Scientist: The target is N-acetylglutamate synthase from Bacteroidota, possibly just one domain: MTKINLHNKMFTCLSNSTGGLVDAETVFHYRQEENLVWGTYRGGAIKLGTLLARIENNGKLTMNYQHINSDGDFMTGVCASSIETMPDGKYRLHENWQWTVNDFAEGKSVLEEI

The starting design is a 68-residue minibinder: METERDRRDREAFERQQERSEALIDEWVDDPERRRDLLEELVEGFAEDAARNPALRPADRRWARRVLS

A model of the two together, with the target as the first chain:
């Protein structure tokens, strides 16, 4: 078993690249069973999002995500995240995302546990 | 009639579902558990989208199509 426990943790966005829709109003709710992670997110420009991820043997997170934005567009993407444990025990996620639709734009984001 | 936007959205969802199935297939040996996880993810997402009154009708319509 990994030491990472994301179950019932909630995150918000501290920063995101230009072109990303997730922001500080977006709240993520993560669930976890063993190395399988899934969850939902909403808020800001995100009407509804879902994610499915795996904690890899090296402790990184490999994620597929999809959401409906405020313009009504359905977006899909992939994300690779590094998990940081802060001194107070809360997590910070350093994400490298890429859309799998439209122009396949890439970006970076940082999420932090609430 | 399905618009180009609706077709694009449906195809994007299908590709993403295939990626998700591949991840679950790699991680979970028990076929029943694999089915349960996929149903929870797909049905939960589609049900939430269909129940959200703030979403436009088109957004809810593609969610229902996924469930059918």
């Amino acid at each position: 078993m990994t030491k990472i426990n994301l179950h019932n943790k909630m995150f918000t966005c501290l920063s995101n690249s230009t072109g990303g829709l997730v922001d500080a109003e977006t709240v993520f709710h993560y669930r976890q069973e063993e190395n399988l992670v899934w969850g939902t997110y909403r808020g800001g420009a995100i009407k509804l999002g879902t994610l499915l991820a795996r904690i890899e043997n090296n402790g990184k997170l490999t994620m597929n995500y999809q959401h409906i934005n405020s313009d009504g567009d359905f977006m899909t993407g992939v994300c690779a995240s590094s998990i940081e444990t802060m001194p107070d025990g809360k997590y910070r996620l350093h994400e490298n995302w890429q859309w799998t639709v439209n122009d396949f734009a890439e970006g970076k984001s940082v999420l932090e546990e609430i | 009639m399905e618009t180009e936007r609706d077709r694009r959205d449906r195809e994007a969802f299908e590709r993403q579902q295939e990626r998700s199935e591949a991840l679950i297939d790699e991680w979970v040996d028990d076929p029943e558990r694999r089915r349960d996880l996929l149903e929870e993810l797909v049905e939960g997402f589609a049900e939430d989208a269909a129940r959200n009154p703030a979403l436009r009708p088109a957004d809810r319509r593609w969610a229902r199509r996924v469930l059918s």

How does it sit?

Colleague: Its three helices lie across the target's strands. Binder D9, A12, F13 and W62 surround target F74, while binder I24, W27, L37 and L41 cover the patch around target L36 and L52. Salt bridges include binder R33 to target E33 and binder D48 to target R42. All structures and binding outcomes here are computed, not measured.

Scientist: Suppose I claim A12→S + N52→S binds about as well as the starting design.

Colleague: False; it is predicted to bind worse. Binder A12 rests against target F74, and binder N52 grazes target K47. Polar serine may suit that aromatic ring less well, but the mutant cannot be placed reliably, and either change could be responsible.

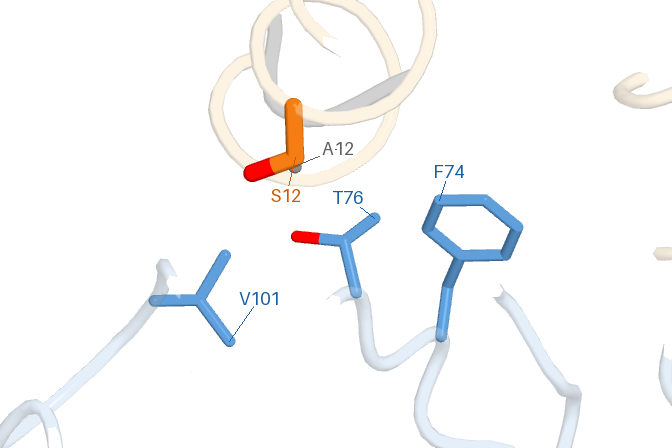
A12→S near target F74, T76 and V101, with the old side chain gray, the new one orange and target residues blue. Only one of the repeated predictions is pictured each time, with dashes for its possible hydrogen bonds; only those that persist from model to model count as bonds in the text.

Scientist: What's the verdict on F45→L + D48→G?

Colleague: Favorable: stronger predicted binding, so this becomes the current lead. Binder position 45 keeps target L48 but trades target G49 and T50 for Q66 and F74. Glycine gives up the salt bridge to target R42, while binder Q16 gains a hydrogen bond to target Q66. Better seating may outweigh the lost charge pair.

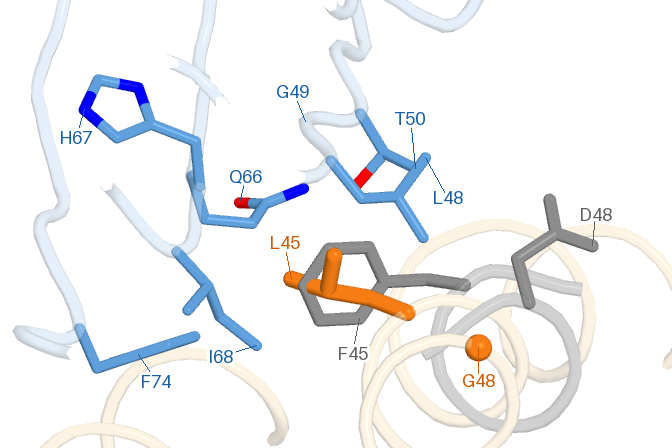
F45→L + D48→G among target L48, T50, Q66 and F74.

Scientist: True or false: D59→R outperforms the current lead.

Colleague: True in the predictions, and it carries forward. Binder D59 touches target G72 in the lead, whereas arginine makes no lasting contact. The benefit looks indirect: the pose shifts, binder E47 pairs with target R42, and binder L23 reaches target L52.

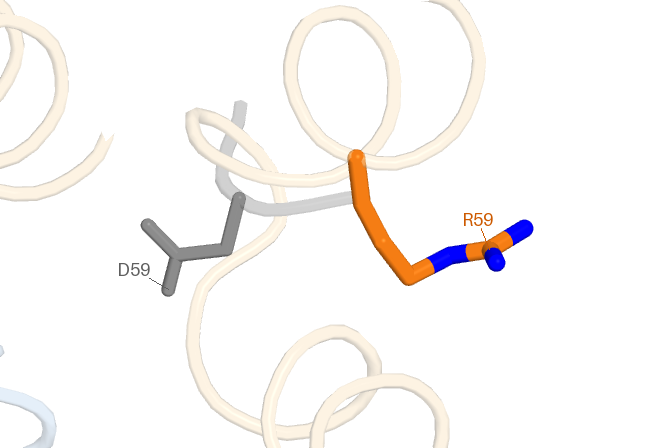
D59→R, with the old binder overlaid on the new pose and no target residue close enough to draw.

Scientist: Is binding lower or higher after S20→V + R33→L?

Colleague: Higher, as modelled, and both stay. Binder position 33 loses its salt bridge but still touches target E33 and adds target L36, a natural partner for leucine. Valine, like the serine before it, only brushes target L52 and Q66. Extra hydrophobic contact may help, though neither change is tested alone.

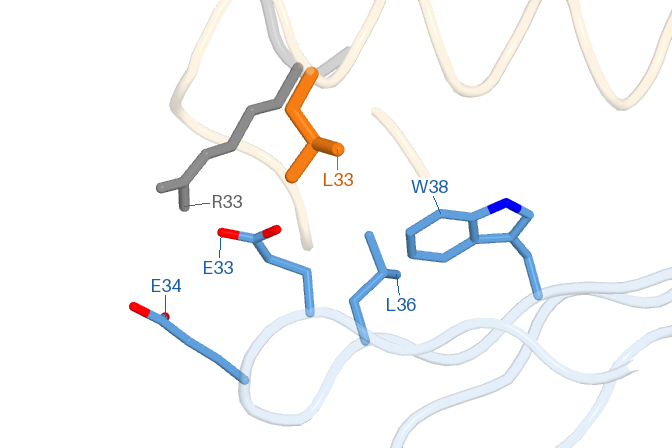
R33→L beside target E33, L36 and W38.

Scientist: Does R19→G + A46→F impair binding?

Colleague: Yes, predicted binding falls sharply, with no dependable pose. Binder R19 only skims target N64, T76 and T100, and binder A46 has no regular target partner, so contacts explain little. Glycine could loosen helix 1, or phenylalanine could crowd the fold.

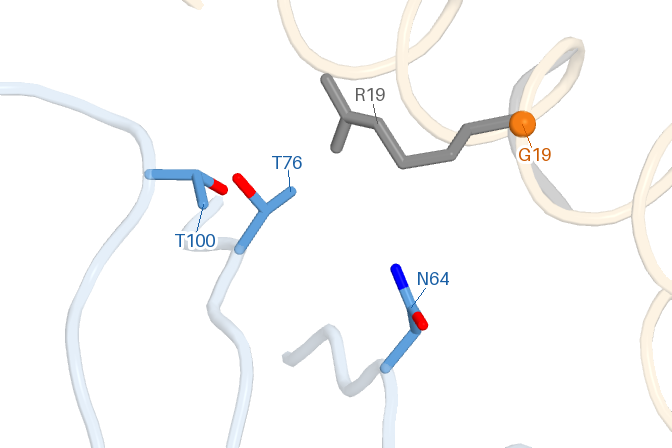
R19→G near target N64, T76 and T100.

Scientist: What is the net effect of A12→F + L33→I?

Colleague: A large predicted loss, leaving the pose uncertain. In the lead, binder A12 meets target F74 and binder L33 meets target E33 and L36. Position 12 may lack room for a ring, but isoleucine's different branching could also matter.

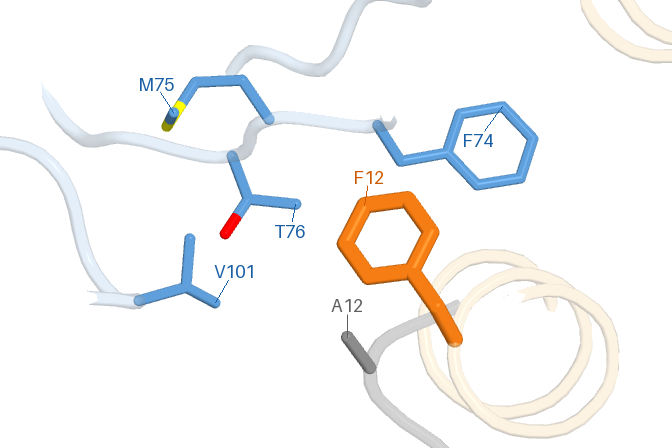
A12→F near target F74, M75, T76 and V101.

Scientist: My claim is that R51→L and the current lead bind about equally.

Colleague: True, as computed, so the lead stands. Leucine removes a positive charge near target K47 and settles against target K47 and S70. However, binder Q16 loses a hydrogen bond to target Y65's backbone and binder L45 leaves target Q66, perhaps cancelling the benefit.

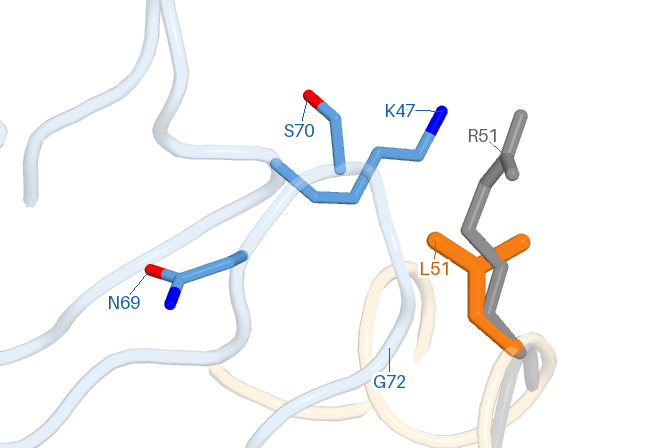
R51→L beside target K47 and S70.

Scientist: How do you judge R19→E + A49→K?

Colleague: Unfavorable: much weaker predicted binding, and no trustworthy pose. The original residues make only glancing contacts, binder R19 around target N64 and binder A49 with target I68. Altered charge may matter, but the contacts don't settle it.

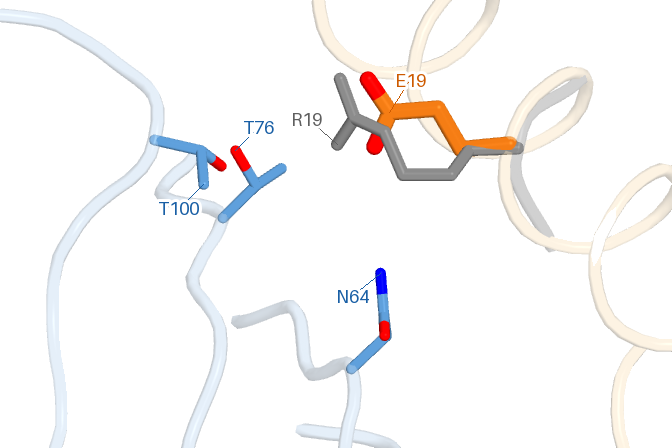
R19→E near target N64, T76 and T100.

Scientist: Would L37→V + A49→E beat the current lead?

Colleague: It is predicted to, and takes over. The smaller valine keeps target W38 and releases target L52, while binder L33 also reaches W38. Glutamate just brushes target I68, as alanine does, and binder R51 no longer sits close to the like-charged target K47. Either change could supply the gain.

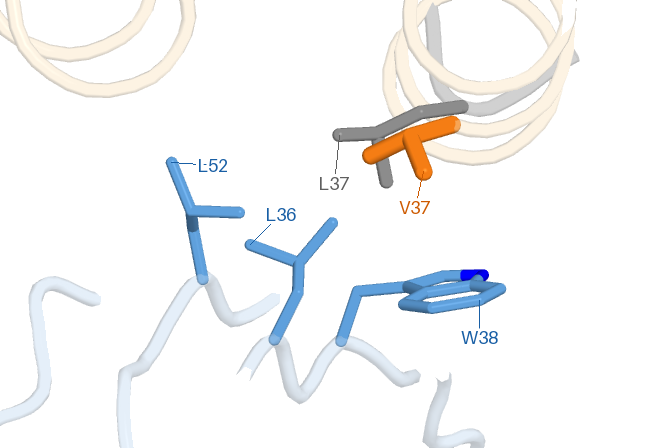
L37→V near target L36, W38 and L52.

Scientist: Does L33→F + L55→I raise binding or lower it?

Colleague: It lowers predicted binding. Phenylalanine keeps leucine's partners, target E33, L36 and W38, but binder V28 loses L36. Binder position 55 retains target F74 and loses target I68, and binder R51 again approaches target K47. Side-chain shape seems to matter at one or both sites.

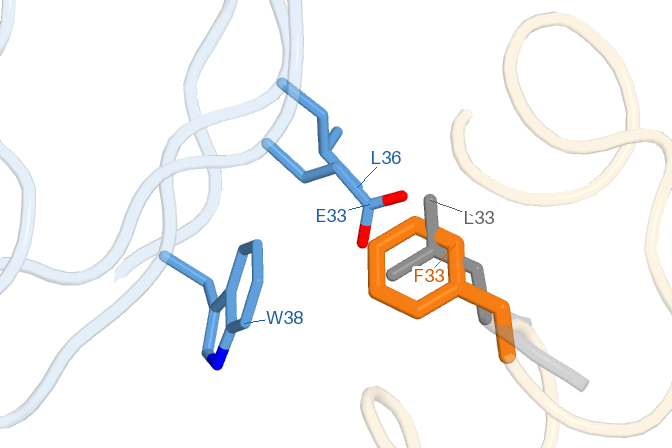
L33→F beside target E33, L36 and W38.

Scientist: Does D9→Q hurt binding?

Colleague: No; modelled binding is intact, and the lead stays. Glutamine removes a negative charge near target D73, keeps contact with target F74 and hydrogen-bonds to its backbone. The contacts don't explain why that brings no gain.

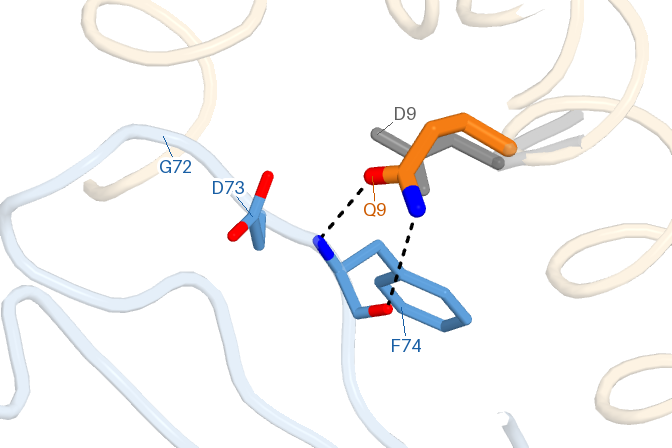
D9→Q beside target G72, D73 and F74.

Scientist: And the net result of G44→L?

Colleague: No net effect is predicted, so glycine remains. Leucine makes fuller contact with target T40 and T50, which glycine hardly reaches. But binder L33 and E40 stop resting against target W38, suggesting that filling one gap opens another.

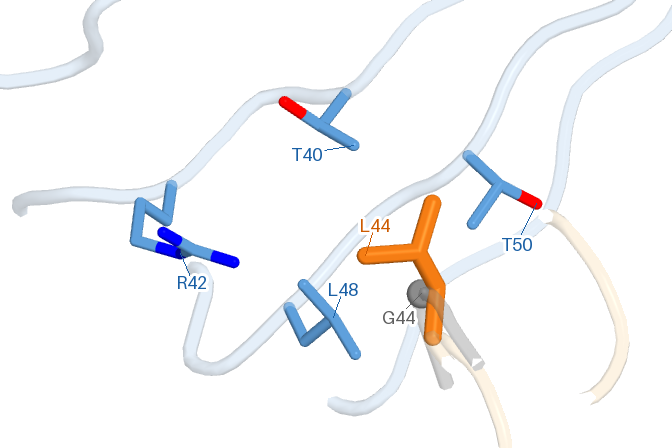
G44→L among target T40, R42, L48 and T50.

Scientist: I propose that L41→I ties with the current lead.

Colleague: False; it is predicted to bind better and becomes the lead. Both side chains touch target T50, but binder Q16 switches its hydrogen bond from target Q66 to N64 and gains contact with target F74, while binder Q17 bonds to Q66. Isoleucine's shape may subtly reseat the helices.

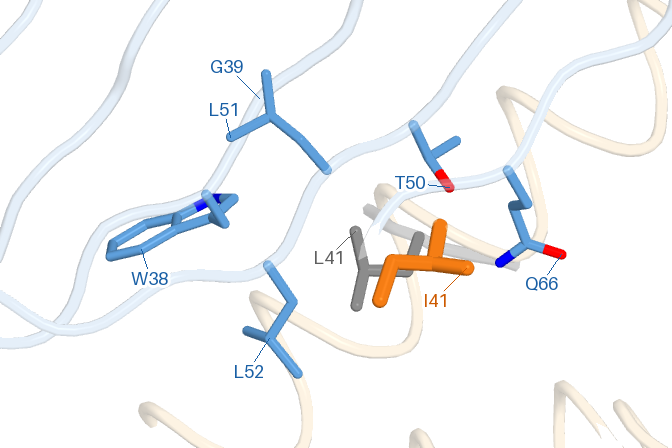
L41→I near target W38, T50, L52 and Q66.

Scientist: What's your verdict on E49→D?

Colleague: No real change in predicted binding, so glutamate stays. The shorter acid loses a faint contact with target I68. Binder L55 also leaves I68, but binder R51 and N52 move against it, possibly compensating.

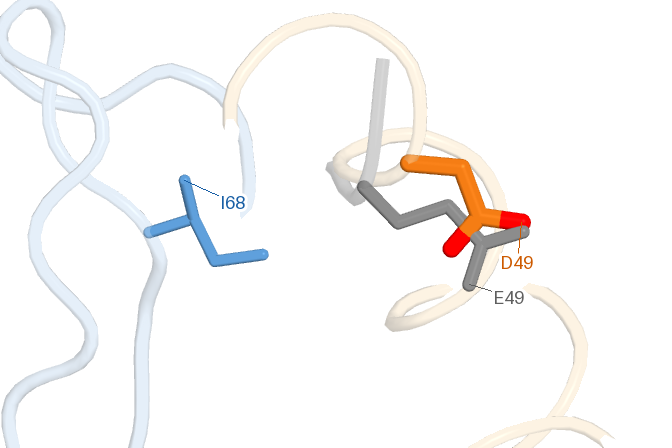
E49→D near target I68.

Scientist: True or false: I24→L + L45→M outdoes the current lead.

Colleague: False; they tie in the predictions, and the lead holds. Binder position 24 still meets target L52, and position 45 still meets target Q66. These similar hydrophobic side chains seem to serve equally, although binder Q16 loses its hold on target N64 and F74.

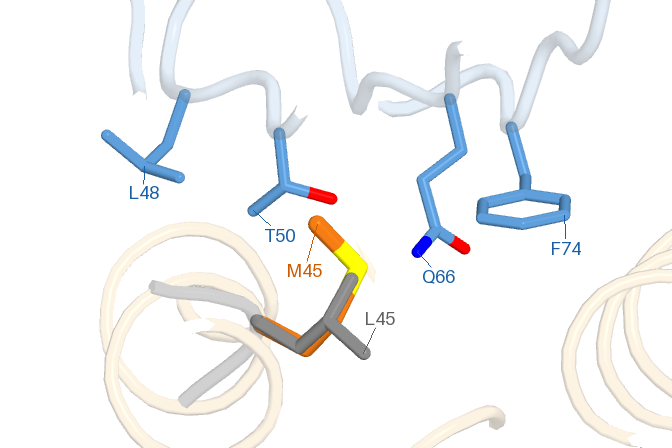
L45→M among target L48, T50, Q66 and F74.

Scientist: Is binding higher or lower with E18→A?

Colleague: Neither; it is expected to be essentially the same, and is not kept. Neither side chain consistently touches the target. Binder Q16 again loses target N64 and F74, and binder L55 loses target I68, so those contacts may not be essential.

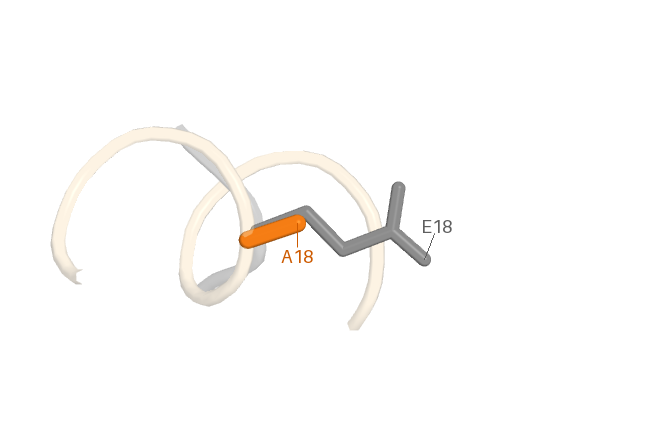
E18→A, with no target residue close enough to draw.

Scientist: Which design is best overall?

Colleague: The one carrying S20→V + R33→L + L37→V + L41→I + F45→L + D48→G + A49→E + D59→R. It has a confidently modelled interface and far better predicted binding than the start: METERDRRDREAFERQQERVEALIDEWVDDPELRRDVLEEIVEGLAEGEARNPALRPARRRWARRVLS

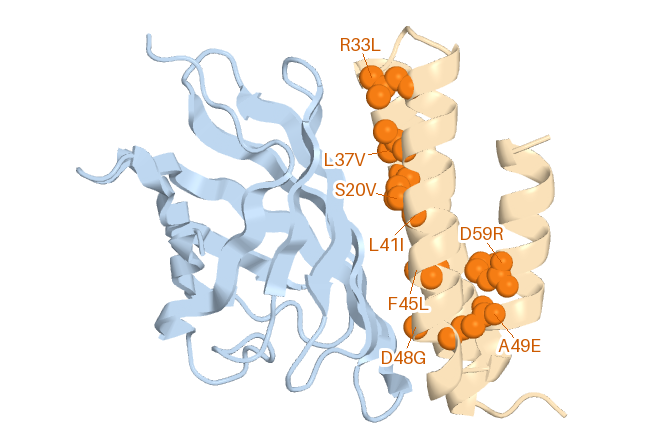
The final complex, with the target pale blue, the binder pale orange and side chains that differ from the start as orange spheres.

Scientist: So what does this target want from a binder?

Colleague: The predictions favor covering two hydrophobic areas. Target F74 takes binder A12, F13 and L55. The patch formed by target L36, W38 and L52 takes the aromatic binder W27 and aliphatic side chains at 23, 24, 28, 33 and 37. Between them, isoleucine is preferred over leucine at binder 41, against target T50, and leucine or methionine suits binder 45.

Polar partners complete the modelled interface: binder Q16 and Q17 hydrogen-bond to target N64 and Q66, while binder R5, E40 and E47 form salt bridges with target D73, R31 and R42, respectively.

The predictions argue against replacing binder A12 or R19, or swapping L33 for isoleucine or phenylalanine, though all that evidence comes from paired changes. Adding a local contact or removing a repulsion is not enough by itself; the favored designs seem to improve how the whole binder sits.